A binder for this site has to cover a hydrophobic patch of strand residues, pair with exposed loop backbone, and sit among charges of both signs. The target is an MBL fold metallo-hydrolase from a Verrucomicrobiota bacterium, possibly a single domain of it, and the binder is a nanobody. Every structure and outcome here is computed, with no binding experiment behind it.

Target sequence: MKIKALKRVVERRPFRPFTVRLTNGARYRFQEPRDVGAPRDCHTLVYFGPTELVLIDPENIVEILPRANR

Starting nanobody: QVQLVESGGALVQPGGSLRLSCAASGFTFSDYVDSWYRQAPGKEREWVAAIKDDGSLTSYEDSVKGRFTISRDDARNTVYLQMNSLKPEDTAVYYCARIPRGYGGWFDYWGQGTQVTVSS

Here is the predicted structure of the unmutated complex.
């Protein structure tokens, strides 16, 4: 779920903002393409914030928004 | 051709210190982050520390905060990981990676890594 879902939002064209929620309760909103760093295999998701740099292990992602349709 | 080469791993006693080096060559792009990852036997690779290409921002995994320091020497195109107060759970193969800003289909590069063993 995490890797497939993550690749879907990272690779979406045109880009659509998304939010990840982590196991520790933290949330990061990727508002623009420049906010993202994601290697091809998505072993890590990088959040490039204006005042912070966050490396996210996909295993720690509990939820990705936008929500999947049913 | 792009290359990242890790070095500096050794066997050390608990409480000891090591400095790892990651020498970069062949890269032509700007606006990236350099990071250290580690992989213990039977475990998945995890990120440890990261630094922005201009040095303006750093980030650390919680279990290493206060013990590990990432830095860069732009003249030598090298990133360092200073590891202090080493614990047995820090035992792993350490890898460096360079991750450009942006999303979708690019690569980071993994070398063979450098083995750090913390054992009494």
């Amino acid at each position: 779920m995490k890797i497939k879902a993550l690749k879907r939002v990272v690779e979406r064209r045109p880009f659509r903002p998304f939010t990840v929620r982590l196991t520790n309760g933290a949330r990061y909103r990727f508002q623009e393409p420049r906010d993202v760093g994601a290697p091809r295999d998505c072993h890590t998701l990088v959040y490039f914030g204006p005042t912070e740099l966050v490396l996210i292990d996909p295993e720690n992602i509990v939820e990705i928004l936008p929500r999947a349709n049913r | 051709q792009v290359q990242l080469v890790e070095s500096g791993g050794a066997l050390v006693q608990p409480g000891g210190s090591l400095r790892l080096s990651c020498a970069a060559s062949g890269f032509t792009f700007s606006d990236y982050v350099d990071s250290w990852y580690r992989q213990a036997p039977g475990k998945e690779r995890e990120w440890v520390a990261a630094i922005k290409d201009d040095g303006s921002l750093t980030s650390y995994e919680d279990s290493v905060k206060g013990r590990f320091t990432i830095s860069r020497d732009d003249a030598r195109n090298t990133v360092y990981l200073q590891m202090n107060s080493l614990k047995p759970e820090d035992t792993a193969v350490y890898y460096c990676a360079r991750i450009p800003r942006g999303y979708g289909g690019w690569f980071d590069y993994w070398g063979q890594g450098t083995q750090v063993t913390v054992s009494s």

Residues are numbered sequentially along each chain, not by an antibody scheme. At the start, CDR1, CDR2 and nearby framework residues cover target Val46, Phe48, Leu53 and Leu55, while CDR3 runs along target Arg34 to Pro39. All changes are in the binder. Each variant is made from and compared with the reference, the best design so far.

Q: Is the G104A variant predicted to gain or lose affinity compared with the starting design?

A: Neither; predicted affinity is about the same, and the reference stays. Binder Gly104 in CDR3 only grazes target Ala38, whereas alanine rests against target Val10. Meanwhile, binder Gly102 loses its backbone hydrogen bond with target Ala38, and binder Tyr103 leaves target Val10 and Glu11. The gains and losses may cancel.

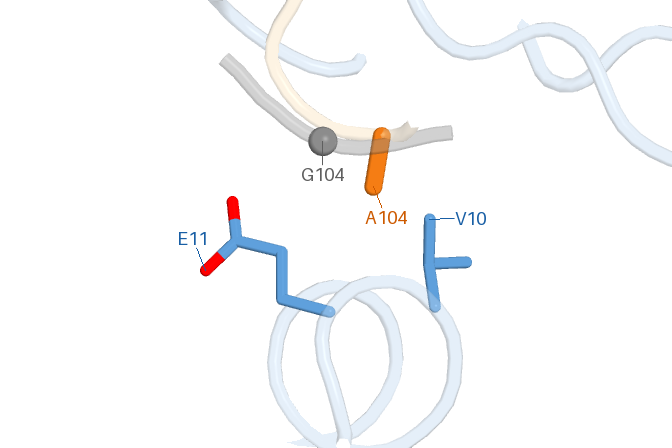
G104A near target Val10 and Glu11, with the old side chain in gray, the new one in orange and target residues in blue. The close-ups each come from a single predicted structure, whose polar contacts are dashed; the description keeps to bonds found in a majority of the models.

Q: Is the interaction with the target likely to be reinforced by Y103V?

A: No, it is likely left as is, and the change is not kept. Binder Tyr103 lies against target Val10 and Glu11. Valine keeps the first and trades the second for target Pro33 and Val36, suggesting that a smaller hydrophobic side chain can find comparable packing here.

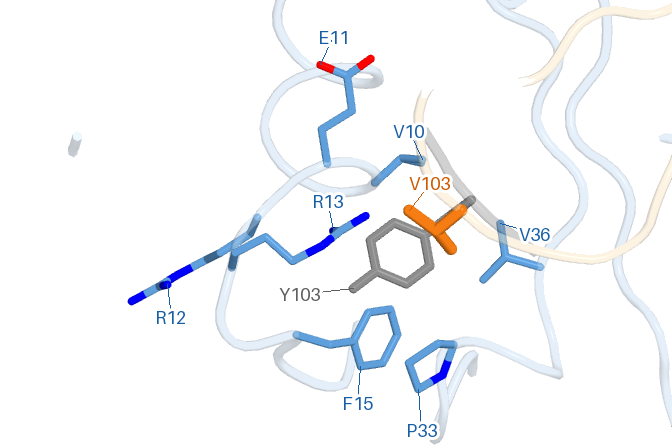
Y103V with target Val10, Glu11, Pro33 and Val36.

Q: Does the I51S+R101F variant enhance predicted binding?

A: No, it reduces predicted binding and is dropped. In the reference, binder Ile51 hardly reaches target Leu53, while binder Arg101 hydrogen-bonds to the backbone of target Arg34 and lies against that residue and target Phe48. The variant cannot be placed reliably. Phenylalanine's side chain cannot donate that bond, and serine may loosen the nanobody's core, so either change could be responsible.

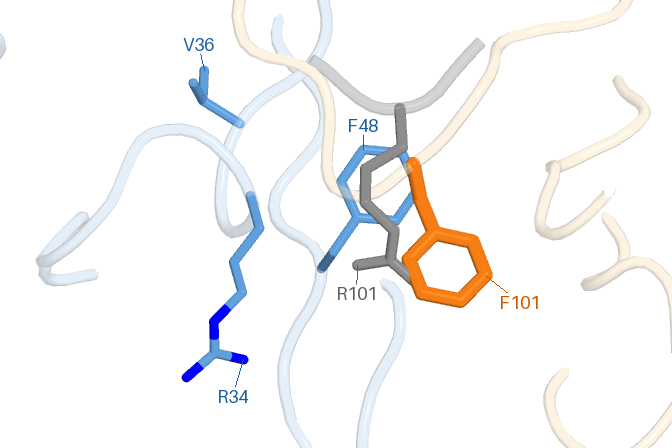
R101F with target Arg34, Val36 and Phe48.

Q: Does the D108T variant gain or lose computed affinity compared with the reference?

A: It gains computed affinity and becomes the reference. Binder Asp108 in CDR3 touches target Pro39 and hydrogen-bonds to target His43, but sits near the like charge of target Asp41. Threonine keeps both interactions and adds packing against the histidine. Relief of repulsion is a plausible reason for the gain, which comes despite lost hydrogen bonds from binder Tyr37 and Trp47.

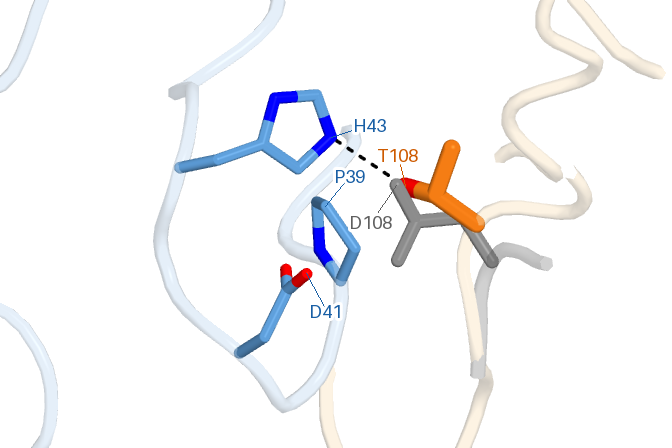
D108T with target Pro39, Asp41 and His43.

Q: Is A50K+L57F likely to reinforce the interaction?

A: No, it is predicted to undermine it severely, and the reference stays. In CDR2, Ala50 sits against target Leu55, and binder Leu57 lies along target Thr51, Glu52 and Leu53. No dependable complex emerges for the variant. Lysine may force a long, charged group onto a hydrophobic surface, and phenylalanine may crowd its neighbours, but their effects are not separated.

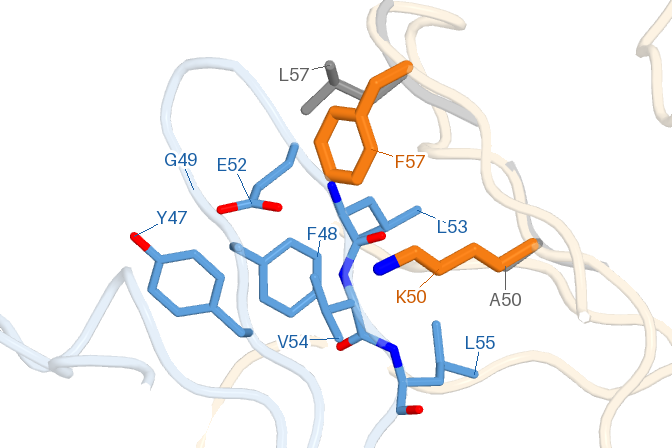
A50K+L57F laid onto the reference pose, with target Phe48, Glu52, Leu53 and Leu55.

Q: Is the F107L+T108D variant expected to enhance binding?

A: No, predicted binding falls, and neither change is kept. Binder position 107 contacts target Arg40 as either phenylalanine or leucine. Aspartate at binder position 108 restores the negative charge near target Asp41 and gives up packing against target His43. Since this reverses the earlier gain, it probably contributes, though leucine's share is unknown.

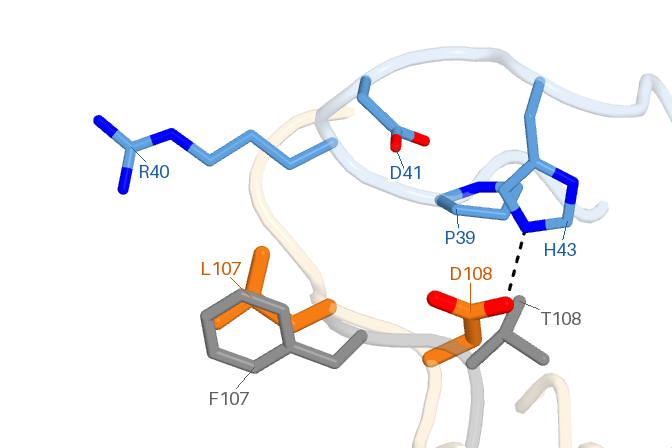
F107L+T108D with target Pro39, Arg40, Asp41 and His43.

Q: Does predicted affinity rise or fall with G102R+T108D?

A: Predicted affinity falls sharply, so the reference stands. Binder Gly102 pairs its backbone with those of target Val36 and Ala38. Arginine loses this pairing and only skims target Pro33, Arg34 and Val36, suggesting that a large side chain hinders close approach. Binder Asp108 again lies near target Asp41, now without a hydrogen bond to target His43. A new salt bridge from binder Arg45 to target Asp41 does not make up the difference.

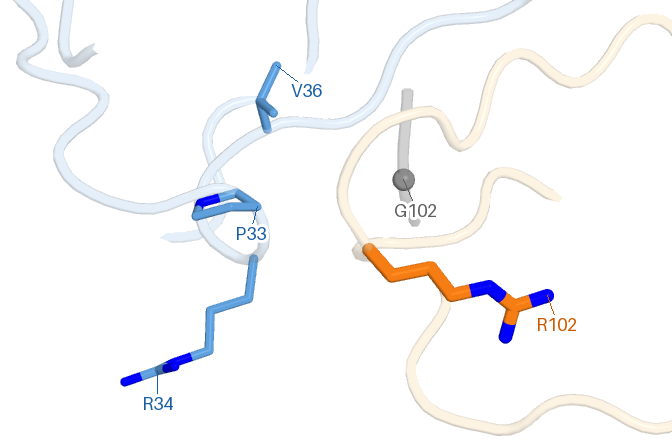
G102R with target Pro33, Arg34 and Val36.

Q: Is the interaction likely to be strengthened by R101T+T108Y?

A: No, it is predicted to be much weaker, and the variant is discarded. Its binding geometry is uncertain, so only the old contacts offer clues. Threonine is probably too short to reach across target Arg34 and Phe48 as binder Arg101 does. Tyrosine may be too bulky where binder Thr108 fits against target Pro39 and His43.

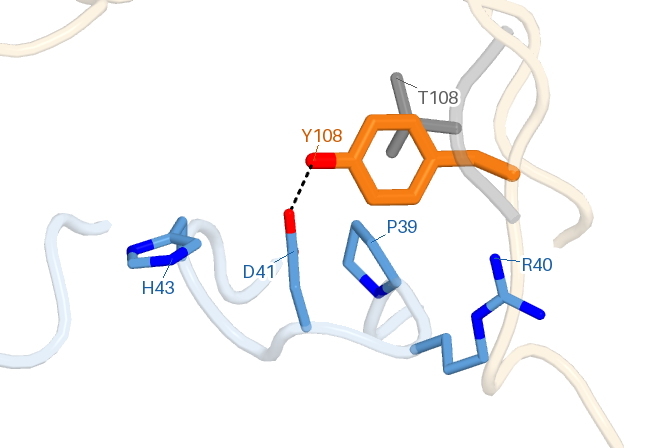
T108Y with target Pro39, Arg40, Asp41 and His43.

Q: Does the I99A+R101L variant enhance modelled binding?

A: No, it greatly reduces modelled binding and is set aside. Binder Ile99 bridges target Pro39 and Val46, and alanine would offer them much less hydrophobic surface. Leucine cannot replace the hydrogen bond from binder Arg101 to the backbone of target Arg34. Both explanations are tentative, because the variant has no trustworthy placement.

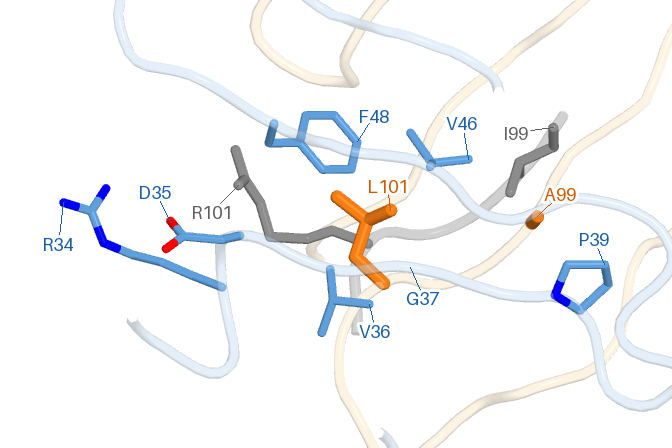
I99A+R101L with target Arg34, Pro39, Val46 and Phe48.

Q: Is the R101F+G102L variant expected to gain or lose affinity?

A: It loses a great deal of predicted affinity, and the reference stays. Binder Phe101 still lies against target Arg34 and Phe48 but lacks arginine's hydrogen bond. Binder Leu102 adds packing with target Phe15, Pro33 and Val36 and keeps the backbone bond with Val36, yet loses the one with target Ala38. Added hydrophobic contact seems a poor substitute for these hydrogen bonds.

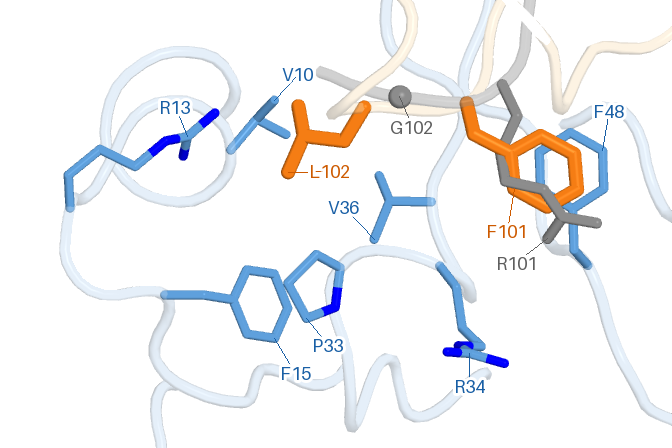
R101F+G102L with target Phe15, Pro33, Arg34, Val36 and Phe48.

Q: Is V33F+K52F likely to reinforce the interaction?

A: No, it is predicted to undermine it badly, and neither change is kept. Binder Val33 in CDR1 nestles among target Val46, Phe48 and Leu53, while binder Lys52 leans on the same Phe48. Aromatic rings might seem suited to this patch, but they may overfill space that is already occupied. The variant yields no reliable structure to check this against.

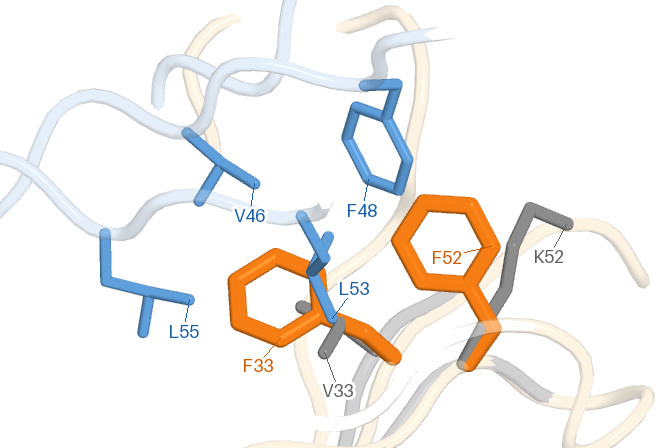
V33F+K52F laid onto the reference pose, with target Val46, Phe48, Leu53 and Leu55.

Q: Does the I51L+R101I variant improve predicted binding?

A: No, predicted binding drops steeply, and the reference is unchanged. Where the variant sits is unclear. Leucine is a conservative replacement for binder Ile51, which scarcely meets target Leu53. Suspicion therefore falls more on losing binder Arg101, with its reach over target Phe48 and its bond to target Arg34, although that change is not tested alone.

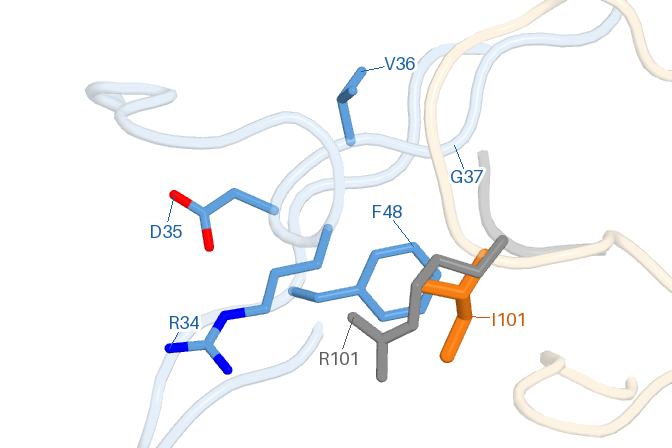
R101I with target Arg34, Val36 and Phe48.

Q: Does the K52R+L57Q variant gain or lose predicted affinity?

A: It gains predicted affinity, and both CDR2 changes join D108T in the reference. Binder Arg52 rests on target Phe48 as lysine does. Binder Gln57 gives up leucine's contacts with target Thr51 and Glu52, keeps target Leu53, and hydrogen-bonds to the backbone of target Gly49. Farther away, binder Tyr103 gains bonds to the backbone of target Val9 and Arg12, while binder Gly102 loses its bond with target Ala38. The new polar contacts may explain the gain, but neither change can take sole credit.

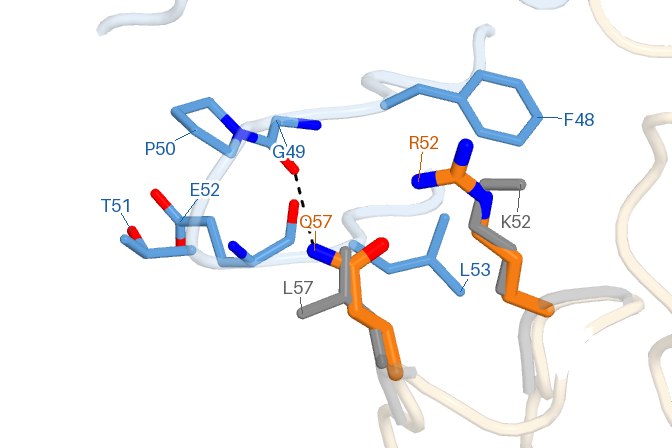
K52R+L57Q with target Phe48, Gly49, Thr51, Glu52 and Leu53.

Q: Is the interaction likely to be reinforced by Q57R+R101Q?

A: No, it is predicted to weaken greatly, and the variant is dropped. Binder Arg57 bonds to the backbone of target Thr51 instead of Gly49 and leaves target Leu53. Binder Gln101 keeps arginine's hydrogen bond and packing at target Arg34 and Phe48, and even removes a like-charge pairing. These contacts do not explain so large a loss.

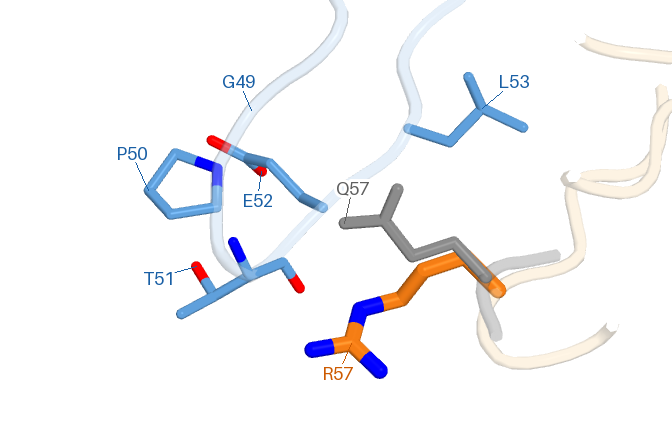
Q57R with target Gly49, Thr51 and Leu53.

Q: Does the S35N+W106V variant enhance computed binding?

A: Yes, it enhances computed binding, and both changes enter the reference. Binder position 35 in CDR1 only brushes target Leu55 before and after. In CDR3, Val106 keeps tryptophan's backbone bond with target Arg40, adds another with target Ala38, and fits against target Ala38 and Pro39. Binder Gly102 regains its bond with target Ala38, and binder Gly104 pairs with the backbone of target Val10. The smaller side chain may let the loop settle closer, though binder Asn35 could also contribute.

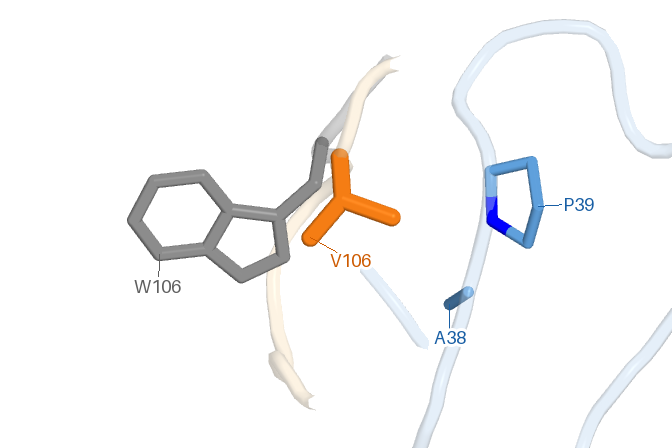
W106V with target Ala38 and Pro39.

Q: Is the Y103K variant predicted to gain or lose affinity?

A: It loses predicted affinity, so tyrosine stays. Binder Tyr103 now hydrogen-bonds to the backbone of target Val9 and Arg12 and lies among target Val10, Arg12, Phe15, Pro33 and Val36. Lysine keeps most of the packing but loses those bonds and brings positive charge near target Arg13. Backbone bonds from binder Gly104 to target Val10 and from binder Val106 to target Ala38 also disappear. Valine's earlier neutral result may reflect its lack of charge and a reference in which tyrosine makes no such bonds.

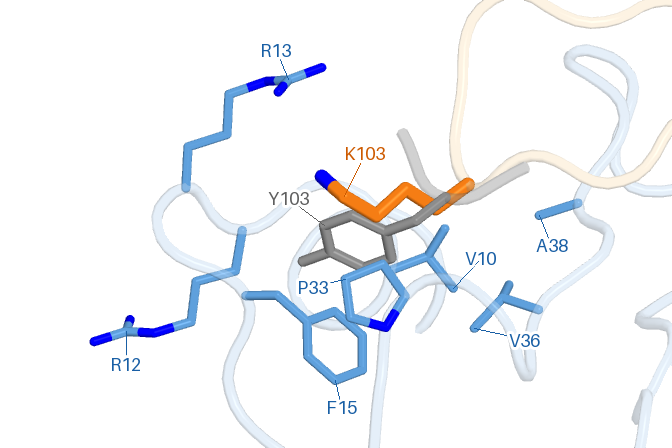
Y103K with target Val10, Arg12, Arg13, Phe15, Pro33 and Val36.

The best design overall carries S35N+K52R+L57Q+W106V+D108T. It is predicted to bind far better than the start, and its interface is modelled with confidence.

Final nanobody: QVQLVESGGALVQPGGSLRLSCAASGFTFSDYVDNWYRQAPGKEREWVAAIRDDGSQTSYEDSVKGRFTISRDDARNTVYLQMNSLKPEDTAVYYCARIPRGYGGVFTYWGQGTQVTVSS

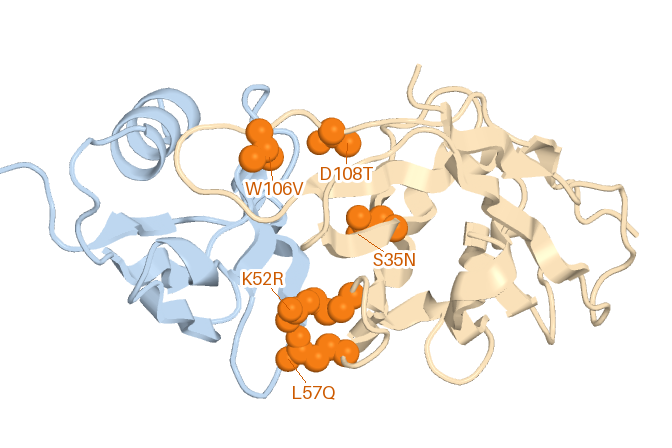
The whole final complex, with the target in pale blue, the binder in pale orange and the side chains that differ from the start as orange spheres.

Over the strand patch of target Val46, Phe48, Leu53 and Leu55, the predictions favor keeping binder Val33 and Ala50 small and hydrophobic, alongside Trp47 and Ile99. At its edge, they favor binder Arg52 lying on target Phe48, with the polar side chains of binder Gln57 and Ser59 bonding to target backbone.

In CDR3, they favor close backbone pairing through Gly102, Gly104 and a compact Val106. Binder position 103 suits an uncharged side chain that packs well, with tyrosine also offering hydrogen bonds, and position 108 suits a small, neutral threonine beside target His43. Binder Arg101 appears worth keeping: every variant replacing it fares worse, although each carries a second change.

The clearest things to avoid, on these predictions, are negative charge at binder position 108 near target Asp41 and positive charge at binder position 103 near target Arg13. Paired changes also argue, less directly, against bulky side chains at binder positions 33, 50 and 102.